The target is UPF0435 protein BcerKBAB4_0386 from Bacillus mycoides, and the sequence shown may be one domain of it.

Target sequence: MDLSVKSEANVEYMVEAIKEKLRMVNAGAMRAASFNEEMYEDLRDIYEHVMKRETFSISEMQAITEELGTLIKK

The binder is a small protein of 74 residues, and the first working design is its starting sequence.

Starting design: MNEEQREILREFLREVEKIPDGEPHYPLYSFILGSVRGFMPDMTQRERAIARRYLFKPEVSKEDMIELLRQLLN

All structures and binding outcomes here are computed predictions, and only experiments could confirm them.

Should I expect valine in place of Ser35, in helix 2 of the starting design, to boost binding?

Result: No, expect no real change; the variant is predicted to bind about as well, and Ser35 stays in the working design. The serine side chain hydrogen-bonds to the backbone of the target's Gly69 and rests against that residue. Valine gives up the hydrogen bond but touches both Gly69 and Ile72 of the target. A plausible reading is that the added nonpolar contact roughly pays for the lost polar one. Nearby, the binder's Ile8 loses its own contact with target Ile72, while Glu15 gains contact with target Ala29.

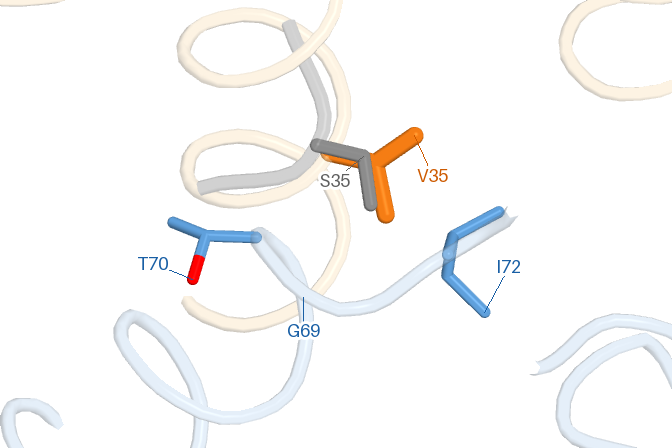
Close-up of valine in place of Ser35, with the old side chain in gray, the new one in orange and target residues Gly69, Thr70 and Ile72 in blue. In every panel, a dashed line is a polar contact in that particular model; the text counts only contacts that most of the models share.

For the design with asparagine in place of Gly34, also in helix 2, indicate the direction of any change in binding to the target.

Result: Downward: binding is predicted to deteriorate by a large margin, so Gly34 is kept. Glycine has no side chain, and here it only grazes Glu66, Gly69 and Thr70 of the target. The asparagine variant has no reliably modelled position on the target, so its new contacts cannot be read. The likely problem is size: asparagine adds bulk where the helix runs close to the target.

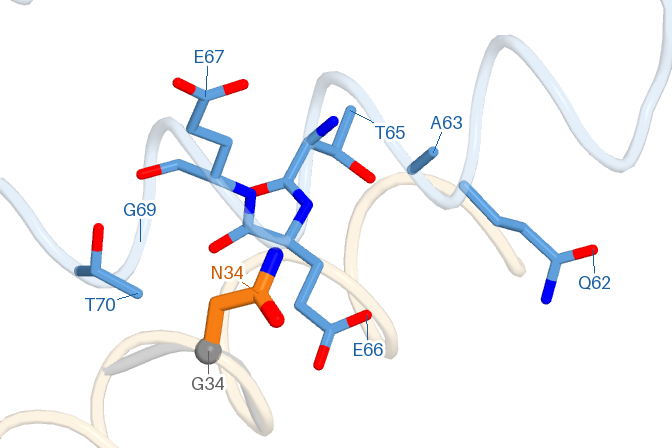
Close-up of asparagine in place of Gly34, laid onto the earlier design's pose, near target residues Glu66, Gly69 and Thr70.

Will the target be bound less tightly after asparagine replaces Phe31, in the middle of helix 2?

Result: Yes, far less tightly, according to the prediction, and the working design keeps its phenylalanine. Phe31 touches six target residues: Met30, Phe35, Thr65, Leu68, Gly69 and Ile72. Most of these are nonpolar, which makes them good company for a large aromatic ring. Asparagine is smaller and polar, so it probably cannot replace that contact. The model does not settle on a dependable placement for this variant, so the loss cannot be traced contact by contact.

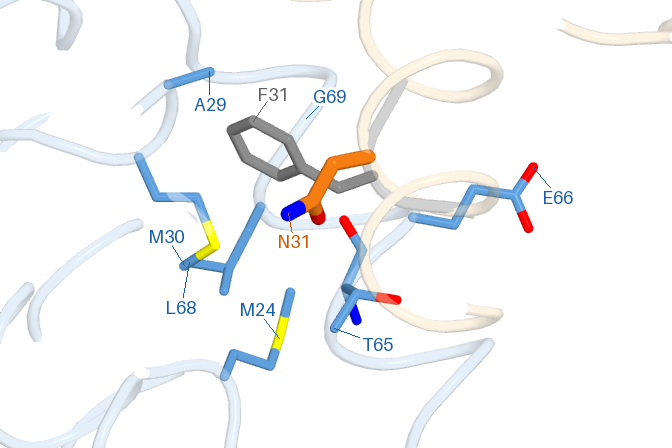
Close-up of asparagine in place of Phe31, laid onto the earlier design's pose, near target residues Met30, Thr65, Leu68 and Gly69.

Would you be able to tell me whether valine in place of Phe31 damages the interface between this binder and the target?

Result: Yes, binding likely suffers, and the predicted drop is again large; Phe31 remains. Valine is nonpolar, as phenylalanine is, so this mutation keeps the greasy character and removes the aromatic ring and much of the volume. Since the outcome is still poor, being nonpolar does not seem to be enough at this position. The inference is that size matters too, although this variant also lacks a trustworthy modelled pose.

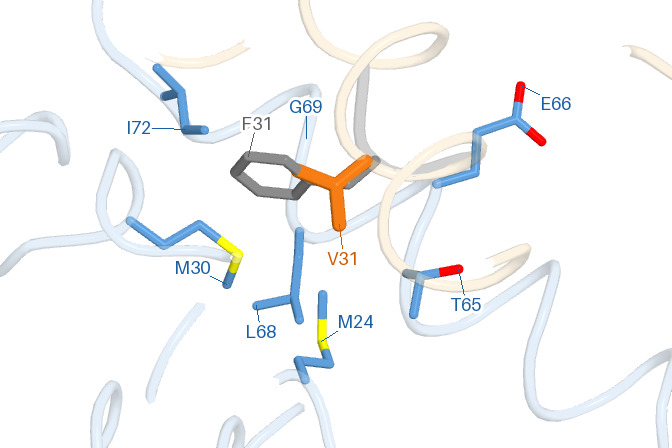
Close-up of valine in place of Phe31, near target residues Met30, Thr65, Leu68, Gly69 and Ile72.

Is it correct to say that the variant with aspartate in place of His25, in the loop before helix 2, outperforms the working design in binding the target?

Result: Correct; it is predicted to outperform it, and Asp25 is carried forward into the working design. His25 rests against the target's Met24. Aspartate leaves that methionine and forms a hydrogen bond with the target's Asn26 instead, while the binder's Leu28 also comes into contact with Asn26. A short, charged side chain probably suits polar Asn26 better than the histidine ring suits Met24.

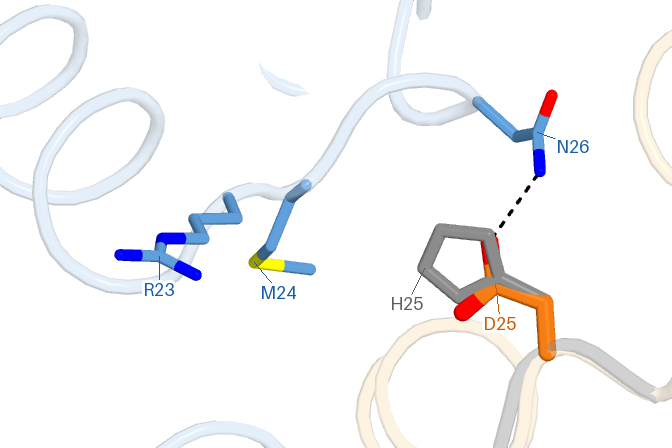
Close-up of aspartate in place of His25, near target residues Arg23, Met24 and Asn26.

Should I expect glutamine in place of Phe31, now in the design carrying Asp25, to boost binding?

Result: No, expect a steep decline in predicted binding; Phe31 is retained. Glutamine is longer than asparagine or valine, but it is polar and has no ring. The phenylalanine it replaces touches the same six target residues as before, from Met30 to Ile72. Glutamine's polar end is probably a poor match for that largely nonpolar group. As with the other replacements here, the variant has no dependable pose from which to read new contacts.

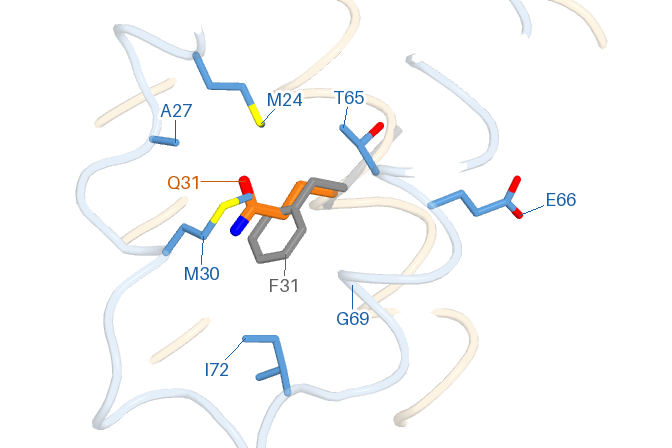
Close-up of glutamine in place of Phe31, laid onto the earlier design's pose, near target residues Met30, Thr65, Gly69 and Ile72.

For the design with tyrosine in place of Asn2, near the start of the binder, indicate the direction of any change in binding to the target.

Result: No directional change is predicted, and Asn2 stays. The asparagine makes only slight contact with the target's Lys74, and the much larger tyrosine does no better. The position probably lies too far toward the edge for a bigger side chain to matter. Elsewhere, the binder's Arg37 loses its contact with the target's Glu66, with no clear effect on the predicted outcome.

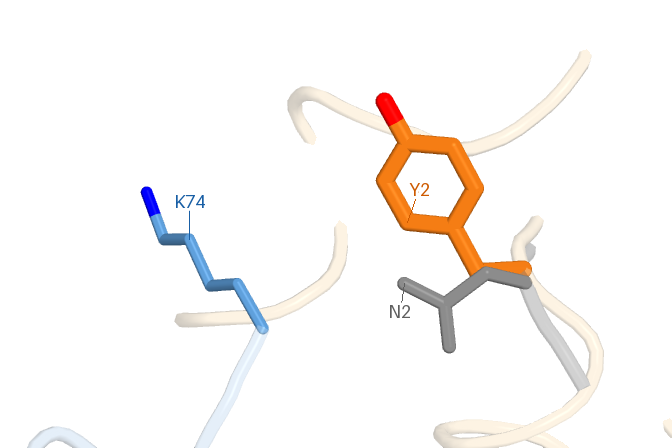
Close-up of tyrosine in place of Asn2, near target residue Lys74.

Will the target be bound less tightly after valine replaces Ser35, the first mutation again, but now alongside Asp25?

Result: No, more tightly, by prediction, and Val35 joins Asp25 in the working design. The local exchange is the one seen before: the side-chain hydrogen bond to the backbone of target Gly69 goes, and valine touches both Gly69 and Ile72. Ile8 again loses its contact with Ile72. Nonpolar contact probably favors valine, but the same mutation made no clear difference in the starting design. The contacts do not explain why the background matters, so the benefit is best held with some caution.

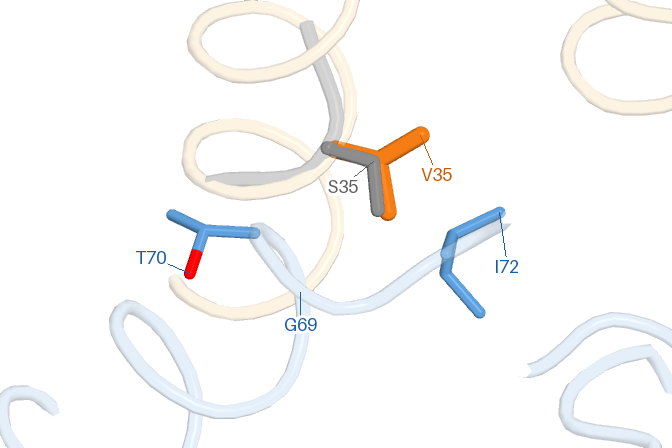
Close-up of valine in place of Ser35 in the design with Asp25, near target residues Gly69, Thr70 and Ile72.

Would you be able to tell me whether arginine in place of Glu15, in helix 1, damages the interface between this binder and the target?

Result: Yes, binding likely suffers, with a large predicted loss, so Glu15 stays. In the working design the glutamate lies only lightly against the target loop from Asn26 to Ala29. Arginine makes firmer contact with Gly28, yet the binder's Ser30 loses a hydrogen bond to target Gln62, and Phe31 loses contact with target Phe35. Arginine's greater size and opposite charge probably suit this loop poorly, even though it touches the loop more.

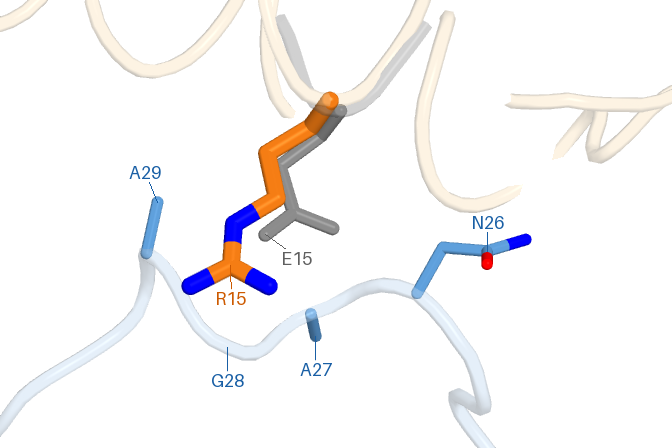
Close-up of arginine in place of Glu15, near target residues Asn26, Ala27, Gly28 and Ala29.

Is it correct to say that the variant with phenylalanine in place of Val35 outperforms the working design in binding the target?

Result: Incorrect; it is predicted to underperform badly, and Val35 remains. Phenylalanine reaches Met30, Thr65, Leu68 and Gly69 of the target, but the whole binder shifts in the model. Near its start, Asn2 and Glu4 gain contacts with the target, while Ile19 and Asp25 lose theirs with Asn26, and Tyr26 loses its contact with Gln62. The ring is probably too large for the space valine occupies, so accommodating it disturbs contacts elsewhere.

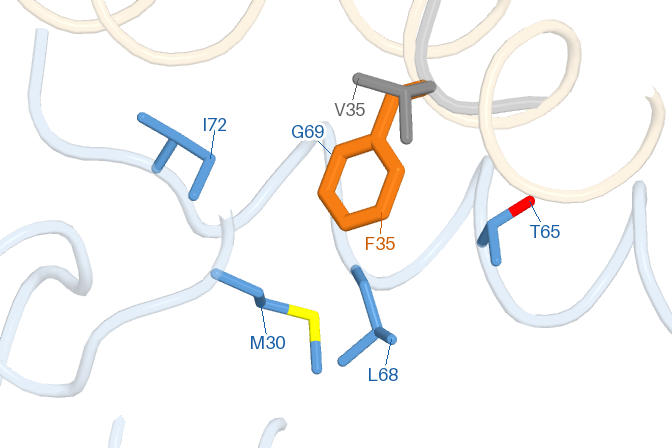
Close-up of phenylalanine in place of Val35, with the old binder laid onto the new pose, near target residues Met30, Thr65, Leu68, Gly69 and Ile72.

Should I expect alanine in place of Pro27, near the start of helix 2, to boost binding?

Result: Yes, a boost is likely by prediction, and Ala27 enters the working design with Asp25 and Val35. Proline touches the target's Met61; alanine touches Met24 instead. The backbone hydrogen bond from this position to target Thr65 is kept. Glu15 now rests against Gly28 and Ala29, although Ser30 loses its hydrogen bond to Gln62. The smaller side chain may let the helix sit better here, but that is only an inference.

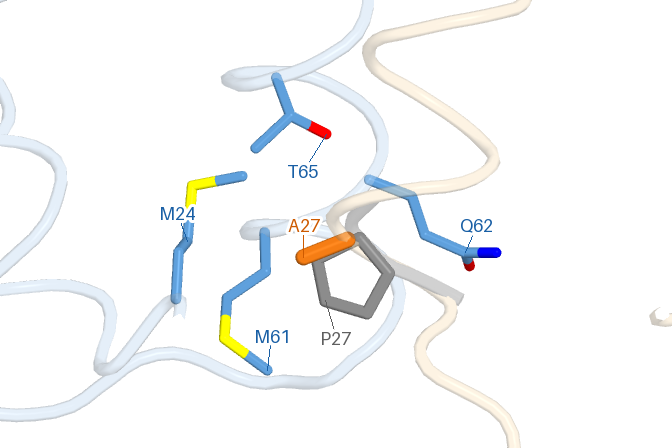
Close-up of alanine in place of Pro27, near target residues Met24, Met61, Gln62 and Thr65.

For the design with methionine in place of Phe12, in helix 1, indicate the direction of any change in binding to the target.

Result: Downward: binding is predicted to deteriorate, and Phe12 is kept. The phenylalanine touches Ala29 and Met30 of the target, whereas methionine keeps only Ala29. Phe31 also loses its contact with target Phe35, while Glu11 gains one with Ala29. Methionine is nonpolar but flexible and not aromatic, so it probably fills this spot less well than a rigid ring.

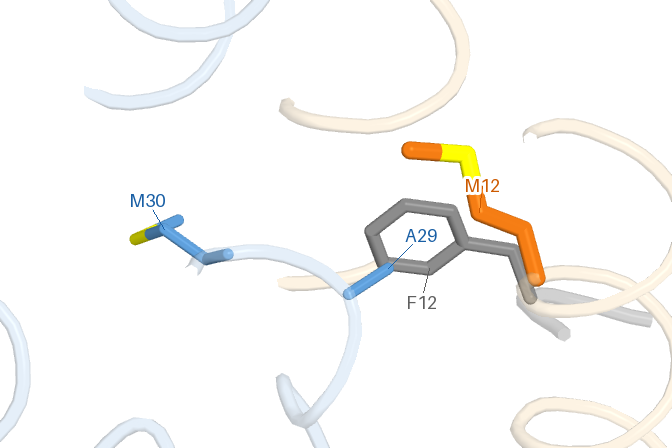
Close-up of methionine in place of Phe12, near target residues Ala29 and Met30.

Will the target be bound less tightly after leucine replaces Ala27?

Result: Yes, less tightly, by prediction, so Ala27 stays. Leucine makes more contacts of its own, touching Met24, Met61, Gln62 and Thr65 of the target, and the backbone hydrogen bond to Thr65 survives. The cost appears elsewhere: Phe12 loses Met30, Glu15 loses Gly28, and Tyr26 loses Gln62. The extra bulk probably disturbs these neighbors, a reminder that more contact at one position need not help the whole.

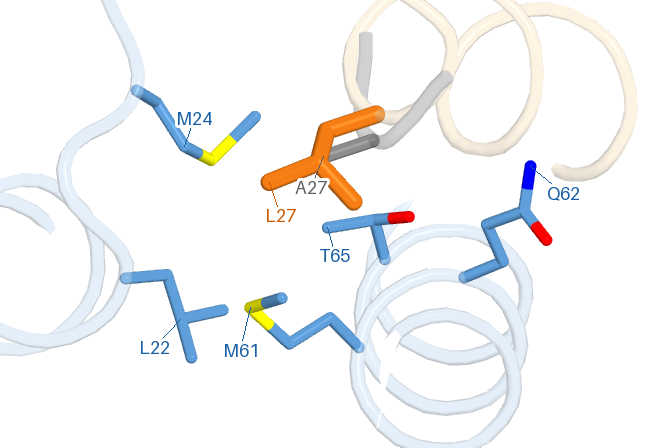
Close-up of leucine in place of Ala27, near target residues Met24, Met61, Gln62 and Thr65.

Would you be able to tell me whether asparagine in place of Ser30, in helix 2, damages the interface between this binder and the target?

Result: Yes, binding likely suffers, and the predicted loss is large; Ser30 remains. Both side chains rest against the target's Gln62, and the only listed loss is the contact between the binder's Tyr26 and that same glutamine. Asparagine is polar like serine but larger, so crowding is possible. Still, the contacts alone do not account for so large a drop.

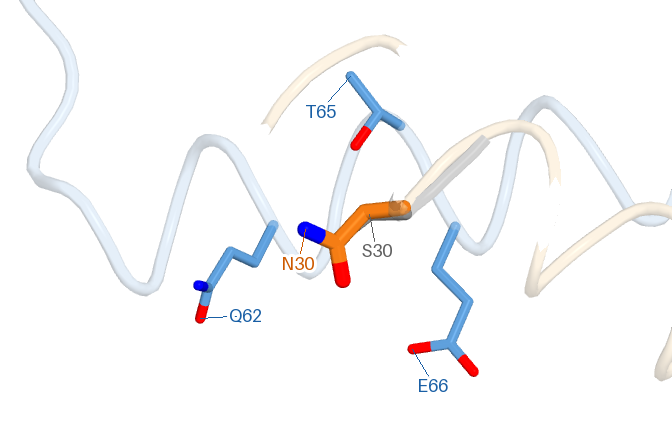
Close-up of asparagine in place of Ser30, near target residues Gln62, Thr65 and Glu66.

Is it correct to say that the variant with asparagine in place of Ala27 outperforms the working design in binding the target?

Result: Incorrect; it is predicted to fall far short, and Ala27 is kept. Asparagine leaves the target's Met24 for Met61 and Thr65, and the backbone hydrogen bond to Thr65 persists. Tyr26 loses its contact with Gln62. Asparagine is both larger and more polar than alanine, and a polar group probably gains little beside a methionine.

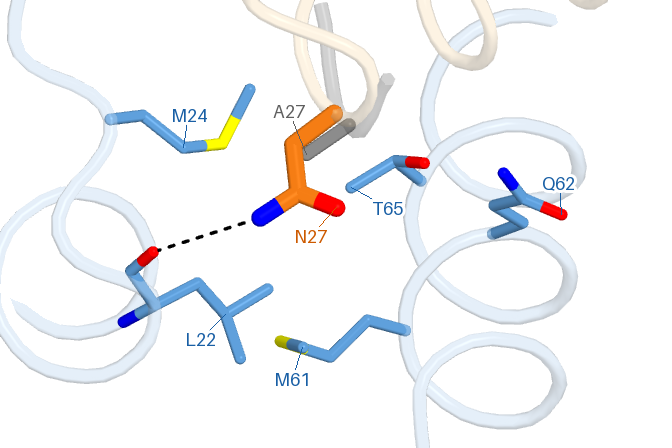
Close-up of asparagine in place of Ala27, near target residues Met24, Met61, Gln62 and Thr65.

Should I expect glutamine in place of Phe12 to boost binding?

Result: No, expect a decline in predicted binding; Phe12 stays. Glutamine only brushes the target's Ala29 and loses Met30 altogether, and Phe31 again gives up its contact with target Phe35. A polar chain is probably a weak substitute for an aromatic ring beside these nonpolar residues.

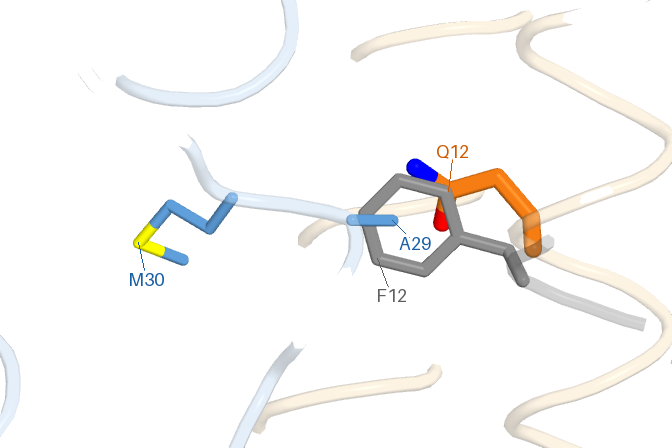
Close-up of glutamine in place of Phe12, near target residues Ala29 and Met30.

The best design overall therefore carries three mutations: aspartate in place of His25, alanine in place of Pro27 and valine in place of Ser35. It is predicted to bind far better than the starting design.

Final design: MNEEQREILREFLREVEKIPDGEPDYALYSFILGVVRGFMPDMTQRERAIARRYLFKPEVSKEDMIELLRQLLN

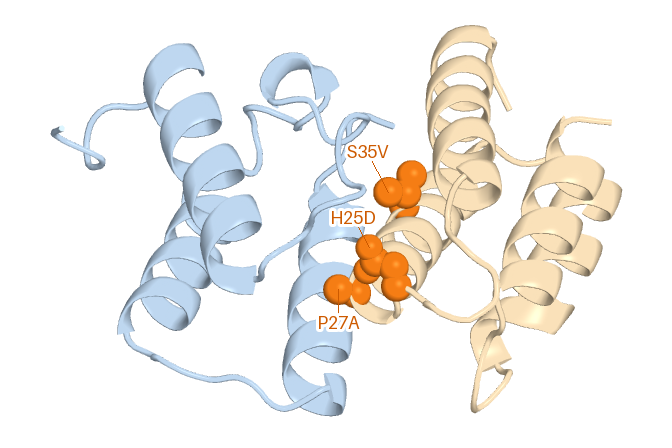
The whole final complex, with the target in pale blue, the binder in pale orange and the side chains that differ from the start as orange spheres.

What does this target want from a binder? The predictions favor a large aromatic residue at the center of helix 2: Phe31 meets Met30, Phe35, Thr65, Leu68, Gly69 and Ile72 of the target, and asparagine, valine and glutamine all fare far worse there. Phe12 supports it from helix 1 against Ala29 and Met30, where methionine and glutamine are both weaker.

Around these rings, side-chain size matters. Position 34 favors glycine over asparagine. Position 27 favors a small, nonpolar alanine: proline and leucine are predicted to be worse, and asparagine much worse. Position 35 suits a mid-sized nonpolar valine, though its advantage over serine appears in only one of two backgrounds, and phenylalanine is far too disruptive. Serine is preferred to asparagine at position 30, for reasons the contacts leave unclear.

At the edge, the predictions favor polar or acidic groups: Asp25 toward the target's Asn26, and Glu15, rather than arginine, along the loop at Gly28 and Ala29. Glu11 forms a salt bridge with the target's Arg31, but no mutation tests it. Position 2 seems to matter little. Above all, avoid polar replacements for the two key phenylalanines, and avoid added bulk where helix 2 lies close to the target.